# Nanobody design against a bacterial eL8/eL30/eS12/Gadd45 domain protein

The target was a bacterial protein containing a ribosomal protein eL8/eL30/eS12/Gadd45 domain, and the binder was a 117-residue nanobody.

Target sequence, possibly a single domain: MSLNQKIINLLTICTRAGKTVIGFDAVCAELKLKKVFCVLLASDISPKTKKEIDFYCEKAGVNALMTPIEKEEYGKYLGKQAAVIAVCDKGFADKFRSIVSQEEILK

Starting nanobody: QVQLQESGGGLVQAGGSLRLSCKASGIIFSRYFMTWYRQAPGKERELVALITDGGVGNTVDSVKGRFTISRDNVQNTVYLEMNNLKPEDTAVYYCNADDVRSGIEYWGQGTQVTVSS

In silico complex, binder last:
């Protein structure tokens, strides 16, 4: 199973469980409320948006995980294009970190 | 020795129901993600449902509204309730235990589900 398929499959289950927040403004609001355990970034996120989300994630002590999936691809599964997706469950976040870290080590 | 033992498979008519169980031993069950996968003949193994160590879970879209995952940490068992079964659900169903902290995974032997039209 490809990295993209692993991420999308997990994200679909996570979203169906009510544990995602989509979009820069909504994610930043959830980060301030300490309800976020990691953030997924689309591969085509603008440098400006990435700099801003990295700042808020660092301030909140939350990992921002770069993924190889573009905004449009996320949109097919989430119902709208998204550069930034918050994961609001510790267990799902741990798994997302594991998936992304294993692929980075192999490269 | 770690063991995952699936049960509850069998032959069922289309529209019917089955409940799969996977009993775990040799692990601290409450710390593991439990996942159901399936593999049809000639196809790759695919994810069906996942439930976290915290009890948060759901299924993939292809079985939405028909399958339900749950776990019982007292009985060290994960369940897959399968309703309104279709011939395309025919596969070997595998239980997977995943300790995301260590990266260690365990797999069961699988249980056959056959749905006749």
């Amino acid at each position: 199973m490809s990295l993209n398929q692993k991420i999308i499959n997990l994200l679909t289950i996570c979203t169906r469980a009510g544990k995602t927040v989509i979009g820069f403004d909504a994610v930043c609001a959830e980060l301030k409320l300490k309800k976020v355990f990691c953030v997924l970034l689309a591969s085509d996120i603008s440098p400006k948006t990435k700099k801003e989300i990295d700042f808020y994630c660092e301030k909140a002590g939350v990992n921002a995980l770069m993924t190889p999936i573009e905004k449009e691809e996320y949109g097919k599964y989430l119902g709208k294009q998204a550069a930034v997706i918050a994961v609001c469950d510790k267990g799902f976040a741990d798994k997302f970190r594991s998936i992304v870290s294993q692929e980075e080590i192999l490269k | 020795q770690v063991q995952l033992q699936e049960s509850g498979g069998g032959l069922v008519q289309a529209g019917g129901s089955l409940r799969l169980s996977c009993k775990a031993s040799g692990i601290i069950f409450s710390r593991y993600f439990m996942t159901w996968y399936r593999q049809a003949p000639g196809k790759e193994r695919e994810l069906v449902a996942l439930i976290t160590d915290g009890g948060v879970g759901n299924t993939v879209d292809s079985v939405k509204g028909r399958f339900t995952i749950s776990r019982d940490n007292v009985q060290n068992t994960v369940y897959l309730e399968m309703n309104n079964l279709k011939p395309e659900d025919t596969a070997v169903y595998y239980c997977n235990a995943d300790d995301v902290r260590s990266g260690i995974e365990y797999w069961g032997q699988g249980t056959q589900v056959t749905v006749s039209s």

The site was largely helical and rich in positive charge. On the target, one stretch supplied Lys6, Asn9, Leu10, Ile13, Arg16 and Lys19, and another ran from Asp89 to Gln102, including Phe92 and Lys95. Numbering is sequential along each chain, without an antibody scheme.

Every structure and every effect on binding described here came from computation, not experiment. Each round modified the incumbent, the best design up to that point.

## Round 1

Asparagine in place of Val56, in the nanobody's CDR2, was strongly disfavored by the calculation. Valine had rested against the target's Lys19, Asp89 and Phe92, whereas the variant could not be placed reliably. A polar amide probably suited the aromatic ring and lysine's hydrocarbon stem poorly.

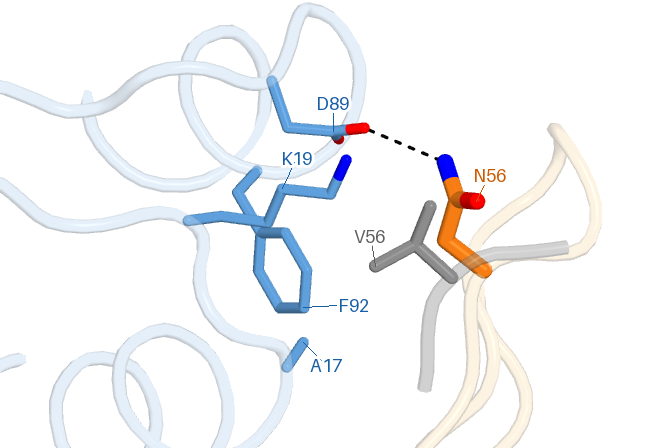
Asparagine in place of Val56 near Ala17, Lys19, Asp89 and Phe92, with the old side chain gray, the new one orange and target residues blue. Only one of the repeated predictions is pictured each time, with dashes for its possible hydrogen bonds; the discussion ignores those that don't recur across predictions.

## Round 2

With proline in place of Asp99 in CDR3, the nanobody was predicted to bind far better and became the incumbent. Aspartate had lacked a stable partner, but proline's backbone hydrogen-bonded to the target's Lys95. Nanobody Phe33 also gained the target's Leu10 and Phe92, and Tyr37 reached Met1, while Thr52, Val56 and Val100 each lost some contact. Proline restricts the backbone and may have held the loop in a suitable shape.

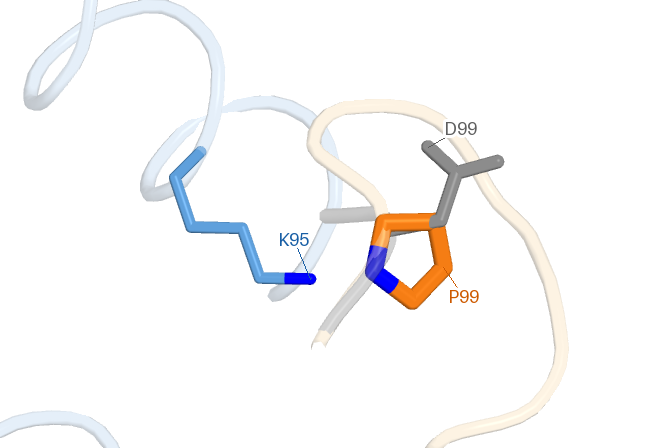
Proline in place of Asp99 beside target Lys95, with the old binder overlaid on the new pose.

## Round 3

Lysine in place of Gly103 in CDR3 was predicted to be very damaging. Glycine had only grazed the target's Gln102, and with lysine the complex became uncertain. Another positive charge may have been unwelcome on this lysine-rich surface.

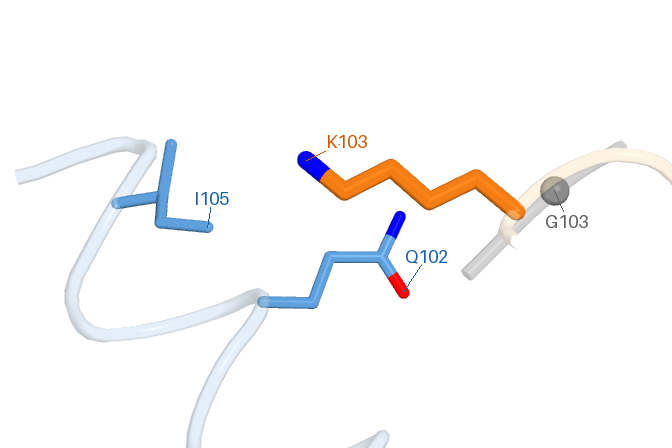
Lysine in place of Gly103 near target Gln102 and Ile105.

## Round 4

The calculation strongly disfavored glutamine in place of Asp98. This CDR3 aspartate had formed salt bridges with the target's Lys6 and Lys95, and the variant had no dependable binding mode. Glutamine can hydrogen-bond but carries no charge, so it presumably could not hold the lysines as well.

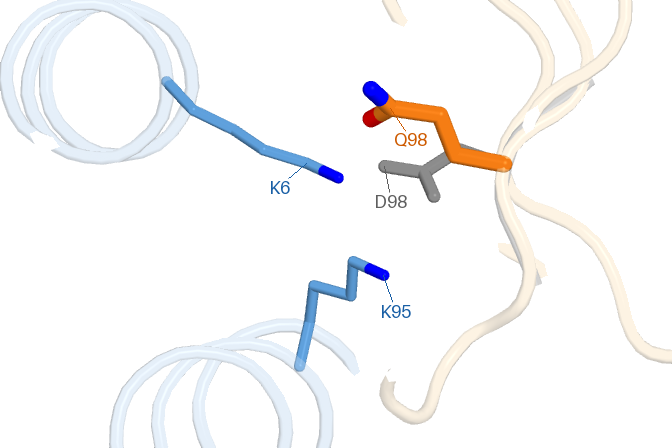
Glutamine in place of Asp98, overlaid on the earlier pose by target Lys6 and Lys95.

## Round 5

Glycine in place of Phe33 in CDR1 gave a nanobody predicted to bind much worse. The ring had nestled among the target's Leu10, Gly91, Phe92 and Lys95. Removing it probably hollowed out the hydrophobic center of the interface, and no trustworthy complex emerged.

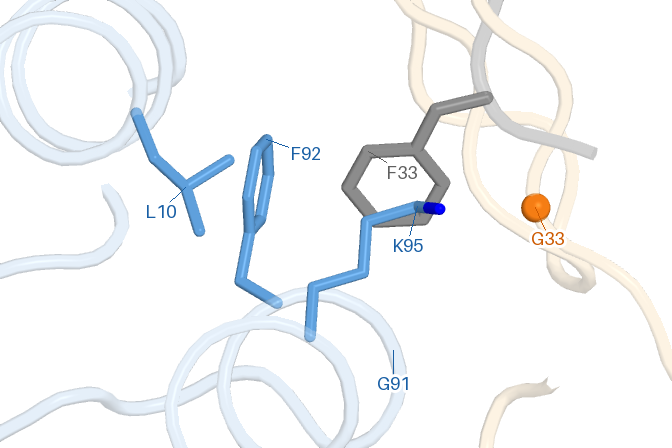
Glycine in place of Phe33 among target Leu10, Gly91, Phe92 and Lys95.

## Round 6

Tyrosine in place of Glu105 in CDR3 was heavily disfavored by the calculation. Glutamate had made a salt bridge with the target's Lys6, which a neutral ring cannot reproduce. That loss, perhaps along with the added bulk, may explain why the variant's placement was uncertain.

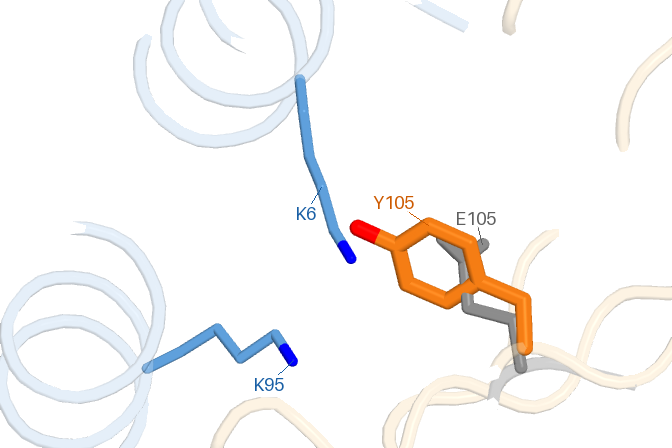
Tyrosine in place of Glu105, overlaid on the earlier pose near target Lys6 and Lys95.

## Round 7

Serine in place of Pro99 was predicted to be severely damaging. The model no longer gave a reliable complex in which to see the backbone hydrogen bond to the target's Lys95. Serine and aspartate both have the carbonyl needed for that bond, so proline's advantage probably lay in its rigidity.

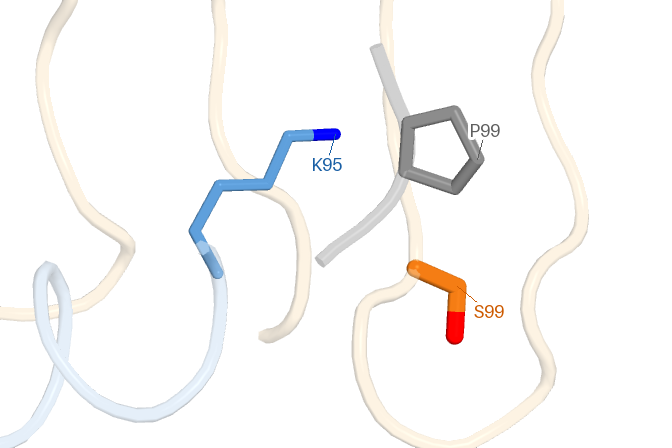
Serine in place of Pro99 beside target Lys95.

## Round 8

Leucine in place of Gly103 was predicted to be advantageous, and this variant became the incumbent. Where glycine had just brushed the target's Gln102, leucine lay against both Ile99 and Gln102. Nearby, nanobody Arg101 gained a salt bridge to the target's Asp94, and Ser102 a backbone hydrogen bond to Lys95. Unlike lysine, leucine offered uncharged bulk, which apparently helped seat CDR3 along the helix.

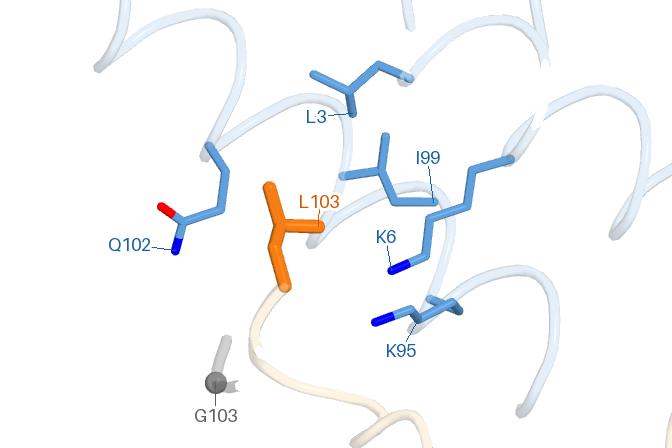
Leucine in place of Gly103 near target Lys6, Ile99 and Gln102, with the old binder overlaid on the new pose.

## Round 9

Glutamate in place of Ile104 in CDR3 was predicted to be tolerated, with essentially no change. Neither side chain kept a consistent contact with the target, which probably explains why so different a residue mattered so little. The incumbent stayed.

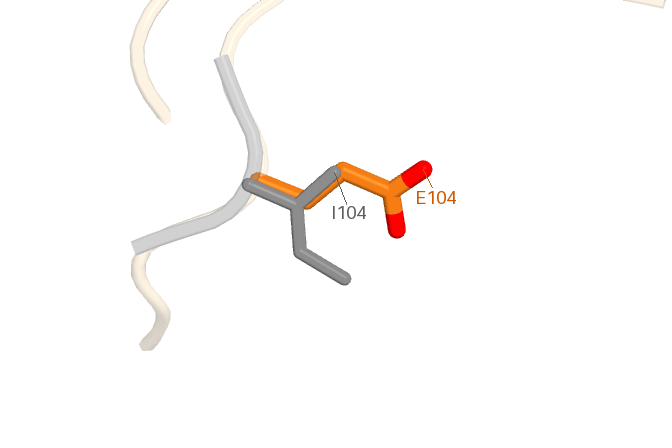
Glutamate in place of Ile104, with no target residue close enough to be drawn.

## Round 10

With tyrosine in place of Asp98, the nanobody was predicted to bind far worse. A large neutral ring could not replace the salt bridges to the target's Lys6 and Lys95, and the docking became unreliable, as it had with glutamine.

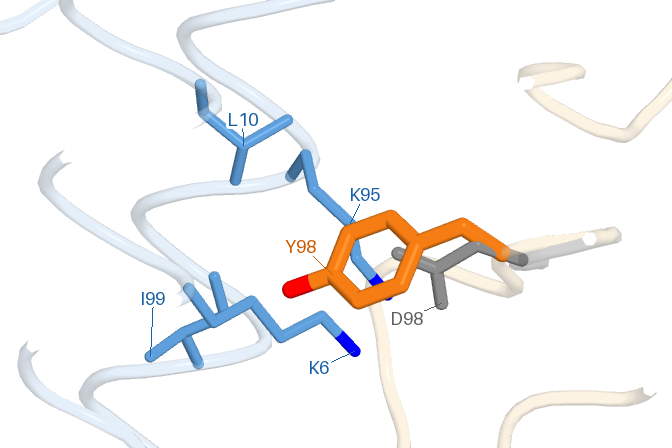
Tyrosine in place of Asp98, overlaid on the earlier pose near target Lys6, Leu10, Lys95 and Ile99.

## Round 11

The calculation sharply disfavored threonine in place of Asp98. Although close to aspartate in size, it too left the complex poorly defined. Neutral replacements of very different shapes had now fared alike, pointing to the charge pairing with the target's Lys6 and Lys95 as the requirement.

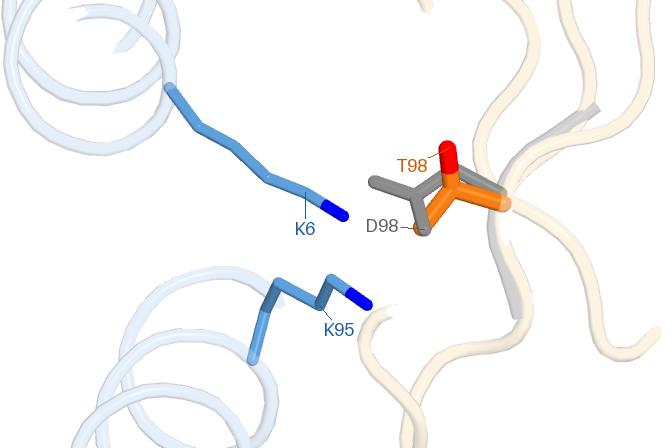
Threonine in place of Asp98, overlaid on the earlier pose by target Lys6 and Lys95.

## Round 12

Glutamate in place of Leu103 was predicted to be highly damaging. Leucine's contacts with the target's Ile99 and Gln102 gave way to an uncertain complex. Since lysine had also fared badly here, the likely problem was a charge of either sign beside the nonpolar Ile99.

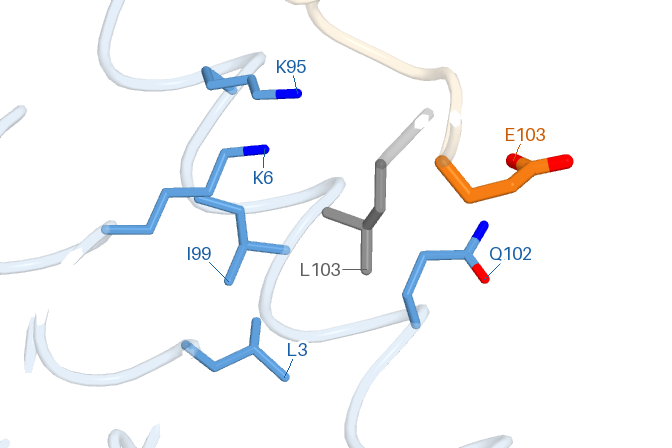
Glutamate in place of Leu103, overlaid on the earlier pose near target Lys6, Ile99 and Gln102.

## Round 13

Alanine in place of Asn58 in CDR2 left the nanobody predicted to bind about as well, and it was not kept. Asparagine had hydrogen-bonded to the backbone and side chain of the target's Arg16. Alanine lost those bonds but leaned on Arg16 and Ala17. Either the bonds contributed little or the new packing compensated.

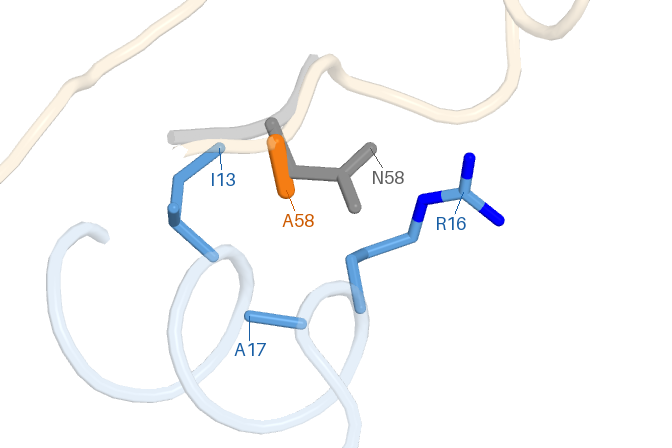
Alanine in place of Asn58 near target Ile13, Arg16 and Ala17.

## Round 14

Serine in place of Thr52 in CDR2, together with glutamate in place of Ile104, was favored by the calculation, and both entered the incumbent. Serine kept threonine's contact with the target's Phe92, while Glu104 still had no stable partner. Nanobody Leu50 gained the target's Leu10, and Val56 gained contact with Asp89 and Phe92.

Glutamate alone had been neutral in round 9, which suggested that the smaller serine let CDR2 settle closer. Serine was never tried alone, however, so the gain may have needed both mutations.

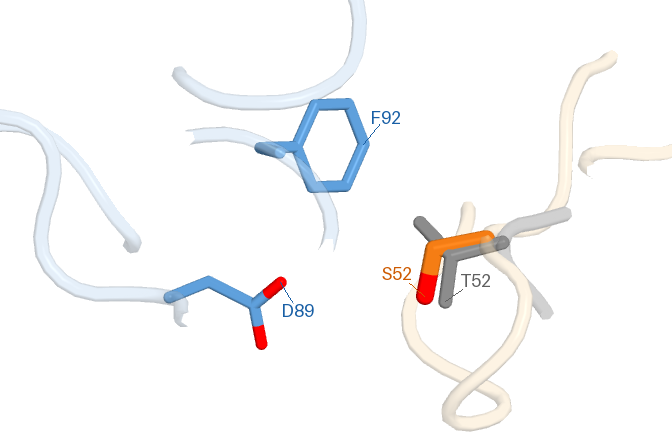
Serine in place of Thr52 near target Asp89 and Phe92.

## Round 15

Arginine in place of Asp53 in CDR2 was predicted to be very damaging. Aspartate had only skimmed the target's Gly91. Arginine formed a salt bridge with the target's Asp25, but the nanobody sat in a different pose, and the new pairing apparently did not make up for the rearrangement.

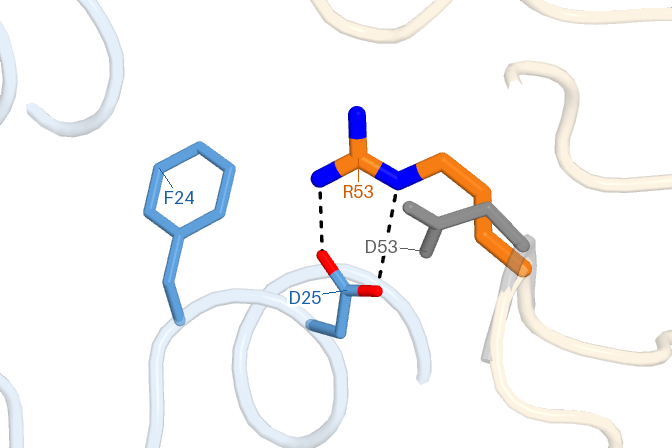
Arginine in place of Asp53 near target Phe24 and Asp25, with the old binder overlaid on the new pose.

## Round 16

The variant with threonine in place of Asp53 was predicted to bind much worse. Threonine stayed in marginal contact with the target's Gly91, and nanobody Leu103 even gained the target's Leu3. The contacts did not explain the drop. Both replacements removed a negative charge, which may have mattered for loop shape or longer-range attraction.

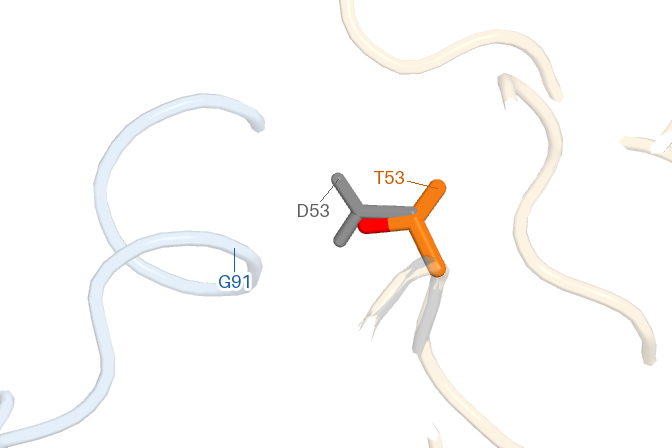
Threonine in place of Asp53 beside target Gly91.

## Round 17

Arginine in place of Thr59 in CDR2 was strongly disfavored by the calculation. Threonine's backbone had hydrogen-bonded to the target's Arg16, which the new arginine hardly reached. Nanobody Lys64 also lost its like-charge approach to Arg16, without evident benefit. Repulsion between the arginines may have loosened this edge.

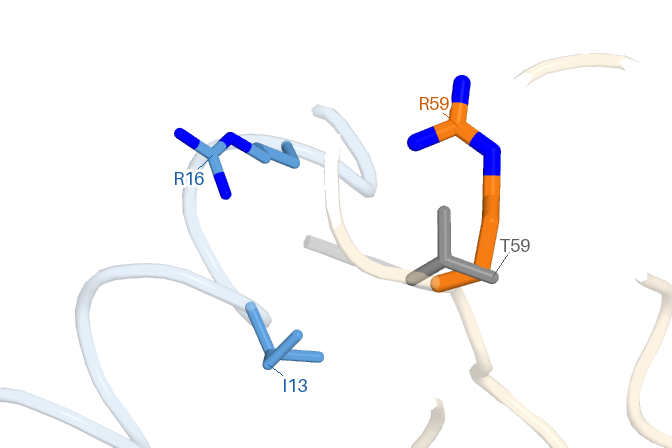
Arginine in place of Thr59 near target Ile13 and Arg16.

## Round 18

Leucine in place of Val56, combined with threonine in place of Ser102, was predicted to be tolerated without a gain, and neither was kept. Leucine retained the target's Lys19, Asp89 and Phe92 and added Ala17, while threonine preserved the backbone hydrogen bond to Lys95. Set beside round 1, this suggested that nonpolar character mattered more than exact size at position 56.

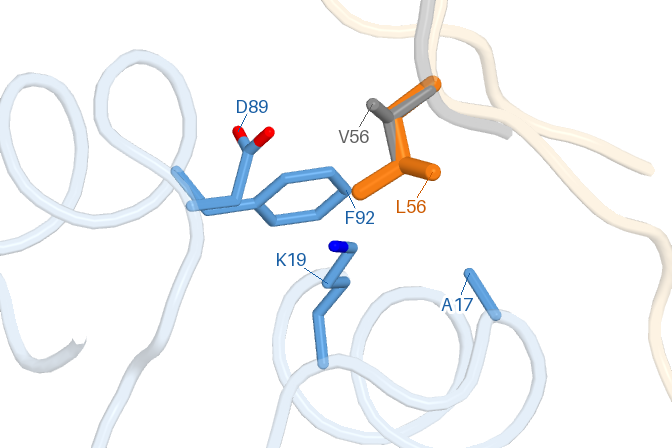
Leucine in place of Val56 near target Ala17, Lys19, Asp89 and Phe92.

## Round 19

With glutamine in place of Asp98 and glycine in place of Val100, the nanobody was predicted to bind far worse. Aspartate had paired with the target's Lys6 and Lys95, while valine had touched Asp94 and made a backbone hydrogen bond to Ser98. The variant could not be positioned reliably. Glutamine alone had been highly damaging in round 4, so glycine's own effect remained unknown.

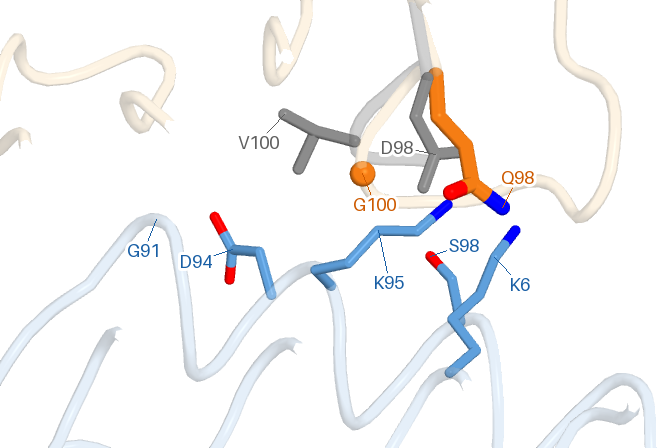
Glutamine in place of Asp98 and glycine in place of Val100, overlaid on the earlier pose near target Lys6, Asp94, Lys95 and Ser98.

## The resulting design

The best design was the round 14 incumbent, carrying Ser52, Pro99, Leu103 and Glu104. It was predicted to bind far better than the starting nanobody, with a confidently modelled interface.

Final nanobody: QVQLQESGGGLVQAGGSLRLSCKASGIIFSRYFMTWYRQAPGKERELVALISDGGVGNTVDSVKGRFTISRDNVQNTVYLEMNNLKPEDTAVYYCNADPVRSLEEYWGQGTQVTVSS

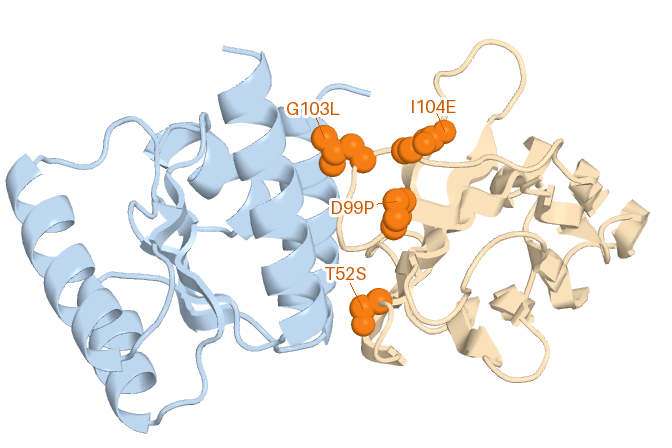
The whole final complex, with the target pale blue, the binder pale orange and the side chains that differ from the start as orange spheres.

## What the target wants from a binder

The predictions favored a hydrophobic center flanked by well-placed acids. Nanobody Phe33 and Leu50 covered the target's Leu10 and Phe92, supported by a nonpolar residue at 56 and possibly a small one at 52. Nanobody Asp98 paired with the target's Lys6 and Lys95, and Glu105 with Lys6. CDR3 did best with rigid proline at 99 and leucine at 103 against the target's Ile99. Positions 58 and 104 accepted the substitutions tried.

The calculations argued against neutralizing Asp98 or Glu105, removing the Phe33 ring, making position 56 polar, charging position 103, or putting arginine at 59 beside the target's Arg16. They also favored keeping Asp53, although its slight contact gave little sign of its importance.